# Nanobody design against a Leptospira perolatii LytTR-type protein

The target is the HTH LytTR-type domain-containing protein from Leptospira perolatii.

Target sequence: MPPIVADGVFLKTVTGPIFIRNDFILFISAEGKHCQVHTKDERIEVIGTLKEVIERTNPVLFKRVHRQYILNLTHLCYIKYSTTSRRHTAVLDDDDKTEVPVSEIYL

Starting nanobody, numbered sequentially along the chain: EVQLVESGGGLVQAGGSLRLSCAASGSISGLNIYGWYRQAPGKQRVVVASIKSDGSTYYSNSVKGRFTISRDNAKNTVYLQMNSLKPEDTAVYYCWLVVGLVNDYWGQGTQVTVSS

Predicted structure:
């Protein structure tokens, strides 16, 4: 079993810090002043901008893919490419095949 | 820099089989996903199948049960075994690779034509 020194991320919430395992996180979205961490089971509100939040993550696993979204690459299945816009869609490997917008400039 | 080269396309009668191959040149490390997309005349390029570095796979509903994607990491090669081919499968098939989501790479495409 390969140990990863930080196999999760420490993020701030209104009730204090929380540790979230990397594999539990599907994607992170901006929402007003804060971010939402979308996990397999729930959404977790965390304090900070996407810029601040991504700085706490493993950059091998997490990438900013849109002005409003950070994607966990380990959950990516494929990308729906648009022929008419610069907006594409990442399709994730969860049971619902969650879709996350991706801007072409991030590709 | 990665270059992708497809092979194995051609003309086949309905019900037949073809095997596509895509060899990647260059260094590929870390998280990566190979895929096959296809584009029929006048249509959008759409996913057919993908396979992650851990071996997990995805298939579009139109090809499930008929197509099999596989990879040989030692050869940096991805394959698409296409069985029970239908005229609707006629398209240019493109090999696709994403490394770290920052770099996506495409092959030049290989024509598959399924006659009735």
């Amino acid at each position: 079993m390969p140990p990863i020194v930080a196999d999760g991320v420490f993020l701030k919430t209104v009730t204090g810090p929380i540790f979230i395992r990397n594999d539990f996180i599907l994607f992170i979205s901006a929402e007003g002043k804060h971010c939402q961490v979308h996990t397999k089971d729930e959404r977790i509100e965390v304090i900070g901008t996407l810029k601040e939040v991504i700085e706490r993550t493993n950059p091998v696993l997490f990438k900013r893919v849109h002005r409003q979204y950070i994607l966990n690459l380990t959950h990516l299945c494929y990308i729906k490419y648009s022929t008419t816009s610069r907006r594409h869609t990442a399709v994730l490997d969860d049971d619902d095949k969650t879709e996350v917008p991706v801007s072409e400039i991030y590709l | 820099e990665v270059q992708l080269v497809e092979s194995g396309g051609g003309l086949v009668q309905a019900g037949g089989s073809l095997r596509l191959s895509c060899a990647a040149s260059g260094s590929i490390s870390g998280l990566n996903i190979y895929g096959w997309y296809r584009q029929a005349p006048g249509k959008q390029r759409v996913v057919v199948a993908s396979i992650k570095s851990d071996g997990s796979t995805y298939y579009s509903n139109s090809v499930k049960g008929r197509f099999t994607i596989s990879r040989d990491n030692a050869k940096n090669t991805v394959y698409l075994q296409m069985n029970s081919l239908k005229p609707e499968d006629t398209a240019v098939y493109y090999c696709w690779l994403v490394v770290g989501l920052v770099n996506d790479y495409w092959g030049q495409g290989t024509q598959v034509t399924v006659s009735s």

All structures and binding effects here are computed, and would need experiments to confirm them.

1. What does the binder replacement K52S do to predicted binding? It weakens binding greatly. In CDR2, K52 forms a salt bridge with target D93 and a hydrogen bond to the backbone of target T74. The variant cannot be placed reliably, but short, uncharged serine probably cannot replace those links. The starting design remains the parent sequence.

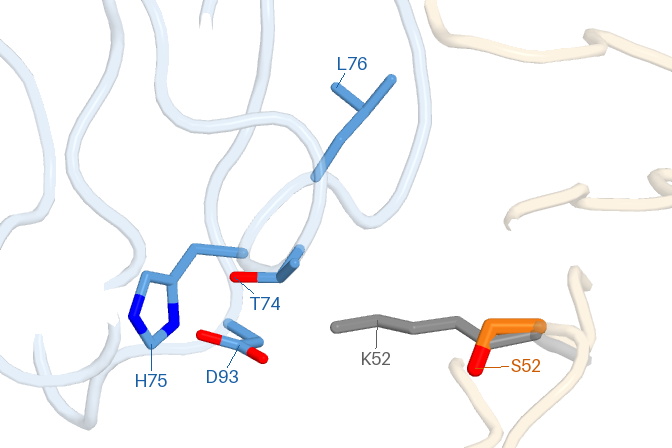
K52S laid onto the parent's pose, with the old side chain gray, the new one orange, and target T74, H75, L76 and D93 blue. The close-ups each come from a single predicted structure, whose polar contacts are dashed; some don't hold up in repeat predictions, and the text doesn't count them.

2. Does D104E bring about stronger binding than that of the parent sequence? Yes, stronger binding is predicted. This CDR3 residue keeps its hydrogen bond to target Y81 and now also rests against it, perhaps positioning the polar end better. D104E is carried forward.

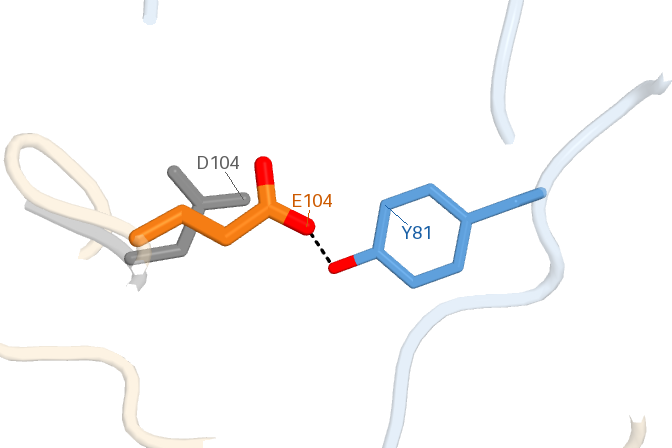
D104E beside target Y81.

3. What does Y58F do to affinity for the target? It leaves computed affinity about the same. Either ring at this CDR2 position lies against target C77, Y78 and K97, so the hydroxyl appears dispensable. Binder V102 loses contact with target K63 at no evident cost. The parent sequence keeps Y58.

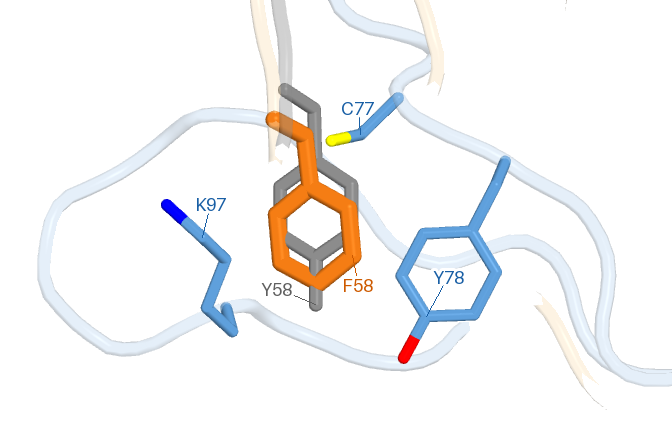
Y58F with target C77, Y78 and K97.

4. After E104W, does binding go down? Yes, predicted binding falls steeply. Tryptophan reaches target I79, H88, V102 and L107 but gives up the hydrogen bond to target Y81. Binder Y37 also loses its packing against Y81, W96 its hydrogen bond to Y81, and Q44 its hydrogen bond to target T83. The new, largely hydrophobic contacts apparently cannot repay these losses.

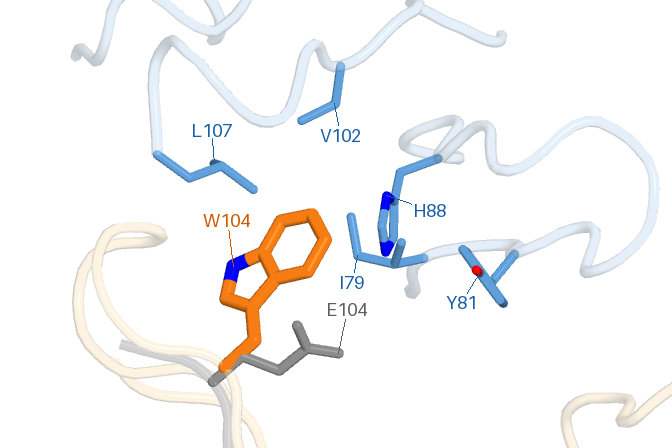
E104W among target I79, Y81, H88, V102 and L107.

5. Does the E104F variant bind less well than the parent sequence? Yes, it is predicted to bind far less well. No dependable pose emerges, but phenylalanine cannot supply glutamate's hydrogen bond to target Y81. The two aromatic replacements suggest that this position suits a smaller, polar side chain. E104 stays.

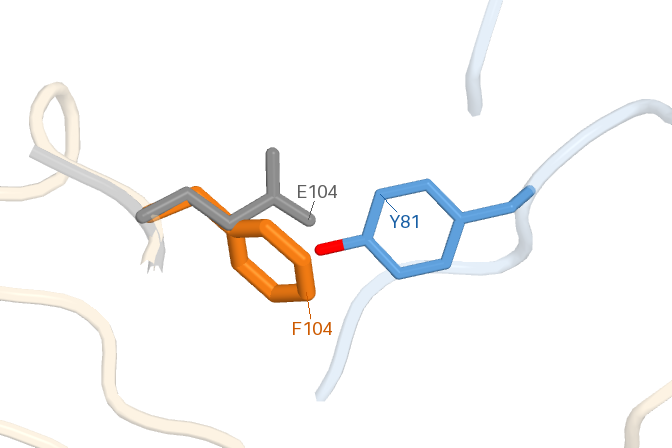
E104F laid onto the parent's pose near target Y81.

6. What does S50P/L101P do to binding? It sharply weakens modelled binding. In the parent sequence, S50 in CDR2 hydrogen-bonds to the backbone of target C77, while L101 in CDR3 nestles among target V65, L73, I79 and L107. The variant's placement is uncertain. Proline has neither serine's hydroxyl nor leucine's reach and constrains the backbone, so either replacement could be responsible.

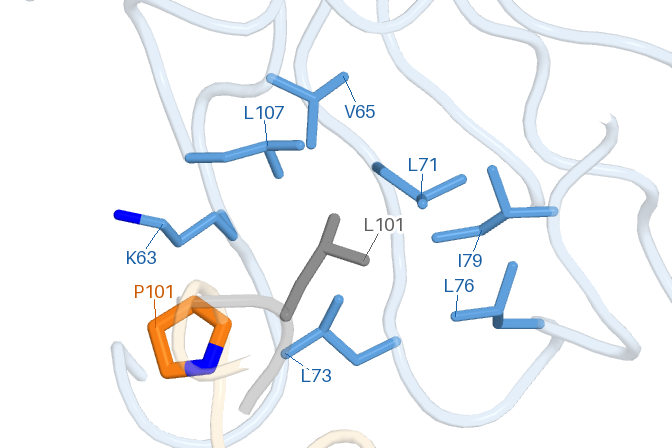
L101P laid onto the parent's pose near target V65, L73, I79 and L107.

7. Does Y58D/L101T strengthen binding? No, binding is predicted to be much weaker, and the model settles on no trustworthy arrangement. Aspartate removes the ring that meets target C77, Y78 and K97, while threonine offers the hydrophobic patch around target L73 a smaller, more polar group. Both plausibly cost packing, though their effects cannot be separated.

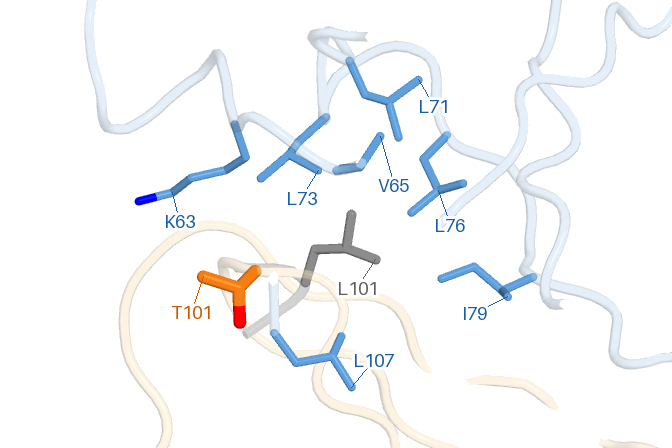
L101T with target V65, L73, I79 and L107.

8. What does L31F/K52R/L101M/E104D do to affinity? It greatly reduces predicted affinity. Arginine preserves the salt bridge to target D93 but loses the backbone hydrogen bond to target L76. Methionine leaves the hydrophobic patch for target K63, and aspartate keeps only the hydrogen bond to target Y81. In CDR1, residue 31 shifts from target V60 and L61 to L73 and T74. Vacating the patch may matter, but no replacement is isolated.

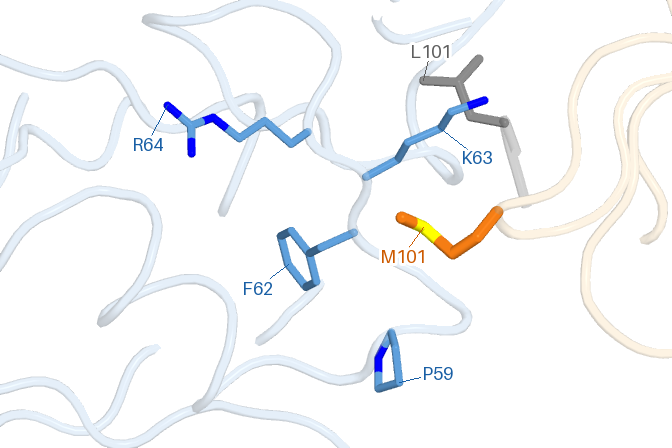
L101M near target P59, F62, K63 and R64, with the old binder laid onto the new pose.

9. Does binding go down after G100Y? Yes, computed binding declines. Glycine in CDR3 only grazes target K63 and L73, whereas tyrosine lies against target L73 and T74 and hydrogen-bonds to the L73 backbone. Its neighbours shift, however: despite some new contacts, binder L31, I33 and L101 lose target L61, L76 and V65, respectively. The ring may displace more useful packing.

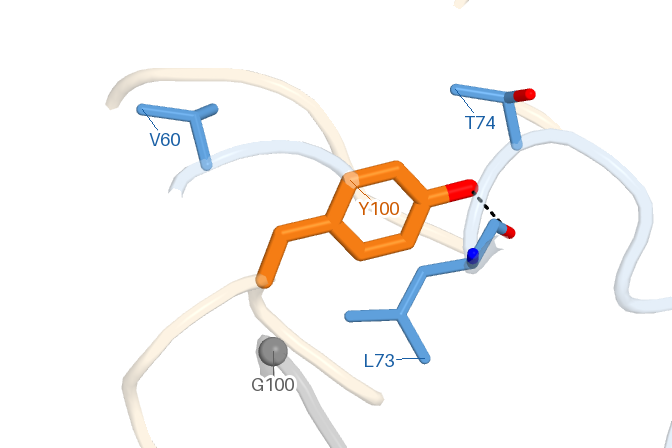
G100Y with target V60, L73 and T74.

10. Does the K52G/Y58F/G100Y/L101V variant bind less well than the parent sequence? Yes, far less well in the prediction, which yields no reliable pose. Alone, Y58F is neutral and G100Y unfavourable. Here glycine also removes the charge facing target D93, and valine shortens the side chain in the hydrophobic patch, both plausible further costs.

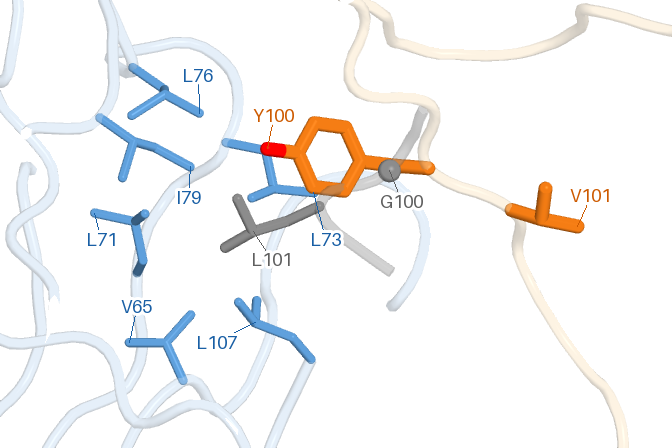
L101V and G100Y laid onto the parent's pose near target V65, L73, I79 and L107.

11. What does L31H do to binding? It weakens predicted binding. Leucine touches target V60 and L61, while histidine keeps L61 but trades V60 for T74. A polar ring probably suits this greasy surface less well. The parent sequence still carries only D104E.

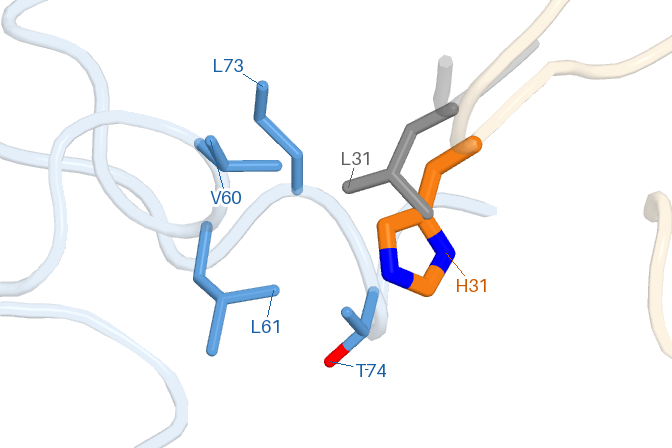
L31H with target V60, L61, L73 and T74.

12. Does L31I/V99I/G100N/L101I bring about stronger binding? Yes, modelled binding is stronger. I31 now meets target L61 and L73, while I101 keeps target V65 and L73 and exchanges I79 and L107 for L76. Binder residue 99 still has no steady contact, and residue 100 only brushes the target. The branched isoleucines may fit better around L73, though no single replacement can take the credit. All four are carried forward.

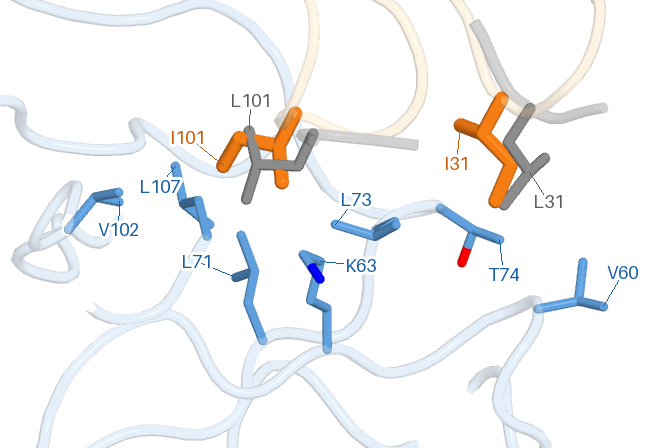
L101I and L31I with target V60, K63, L71, L73, T74, V102 and L107.

13. What does I101L/E104D do to affinity? It lowers expected affinity substantially. Leucine moves from target V65, L73 and L76 to I79, V102 and L107, and aspartate hydrogen-bonds to target H88 instead of Y81. Binder I31, Y37 and Q44 lose their packing against target L61, Y81 and T83. Two conservative replacements together seem to shift the whole interface.

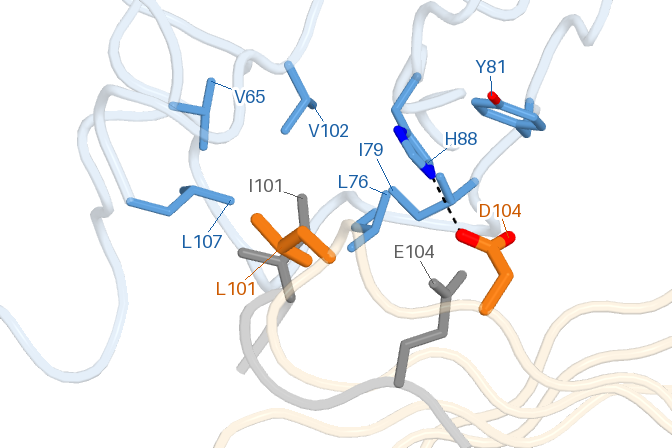
I101L and E104D with target V65, L76, I79, Y81, H88, V102 and L107.

14. After I31F/E104N, does binding go down? Yes, predicted binding drops a long way, and the pose is unresolved. Phenylalanine may be too bulky for isoleucine's place against target L61 and L73, while asparagine shortens and neutralizes the side chain facing target Y81. This trial cannot tell those effects apart.

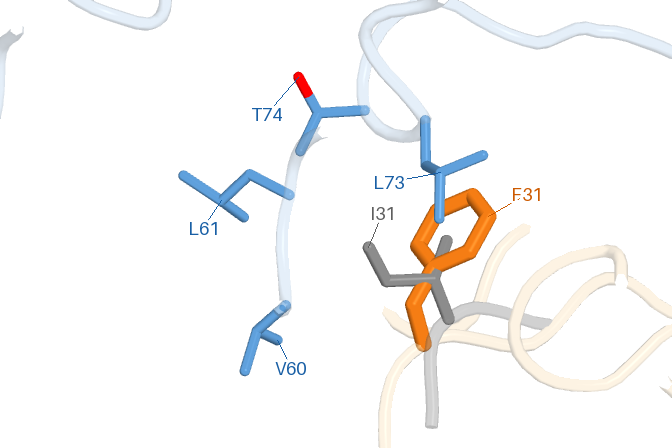
I31F with target V60, L61, L73 and T74.

15. Does the Y58S variant bind less well than the parent sequence? Yes, it is computed to bind far less well. Its placement is uncertain, but serine is probably too small to cover target C77, Y78 and K97. Since phenylalanine is tolerated, the ring appears to be the useful part of Y58.

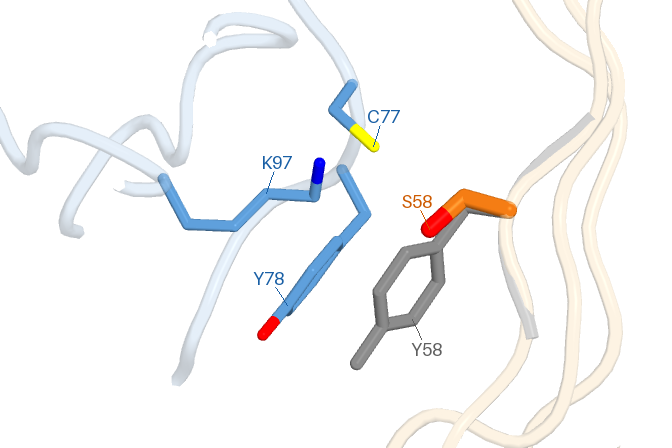
Y58S laid onto the parent's pose beside target C77, Y78 and K97.

16. What does I31L/I101L do to binding? It weakens predicted binding severely. Residue 31 loses target L61, and residue 101 trades target V65 and L76 for K63, I79 and L107. Binder K52 loses its salt bridge, and Y37 and Q44 lose packing. With I99 and N100 still present, this suggests that at least one isoleucine matters, even though leucine is the same size. Both isoleucines stay.

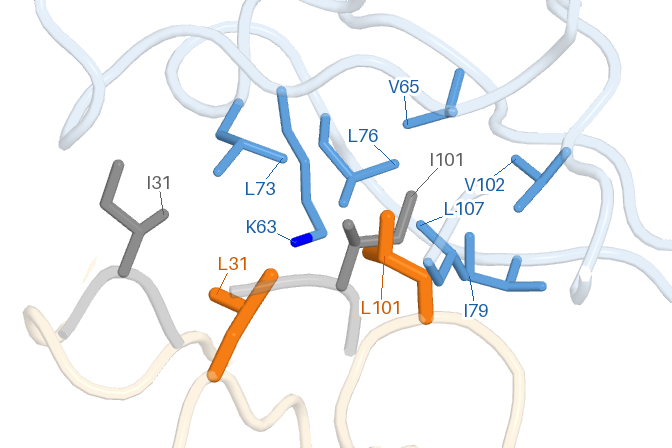
I101L and I31L with target K63, V65, L73, L76, I79 and L107.

17. Does V98T/E104N bring about stronger binding than that of the parent sequence? Yes, stronger binding is predicted. Asparagine keeps the hydrogen bond to target Y81 without glutamate's packing, and threonine in CDR3, like valine, only skims target L76 and I79. The benefit may be indirect, as binder W96 gains packing against target Y81 and I101 against target I79. Neither replacement is isolated, although the result casts suspicion on I31F in trial 14. Both are kept.

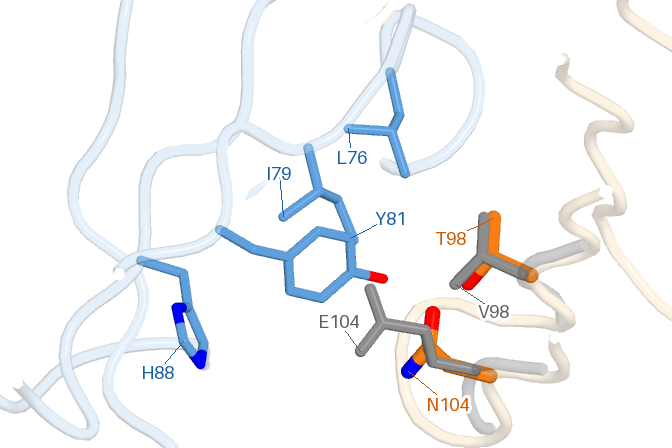
E104N and V98T with target L76, I79, Y81 and H88.

The best design overall carries L31I/V98T/V99I/G100N/L101I/D104N and is predicted to bind far better than the start, with a confidently modelled interface.

Final sequence: EVQLVESGGGLVQAGGSLRLSCAASGSISGINIYGWYRQAPGKQRVVVASIKSDGSTYYSNSVKGRFTISRDNAKNTVYLQMNSLKPEDTAVYYCWLTINIVNNYWGQGTQVTVSS

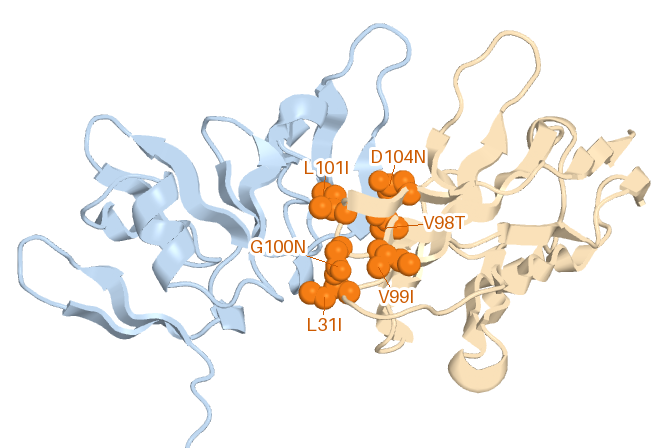
The final complex, with the target pale blue, the binder pale orange and side chains that differ from the start as orange spheres.

The predictions favour aliphatic side chains at binder positions 31 and 101, best as a pair of isoleucines, covering target L61, V65, L73, L76 and I79. They favour lysine at 52 for target D93 and the backbone of T74 and L76, an aromatic ring at 58, and a modest polar side chain at 104 that hydrogen-bonds to target Y81, such as glutamate, or asparagine alongside T98. Binder Y37 and S50 supply further hydrogen bonds to the target backbone, while Y37, W96 and W106 surround target Y81.

The predictions disfavour serine at 52 or 58, large aromatics at 100 or 104, and histidine at 31. Combinations that put proline, threonine, valine or methionine at 101 also fare poorly. Added contacts appear to be a poor trade when they dislodge the hydrophobic packing or the network around target Y81.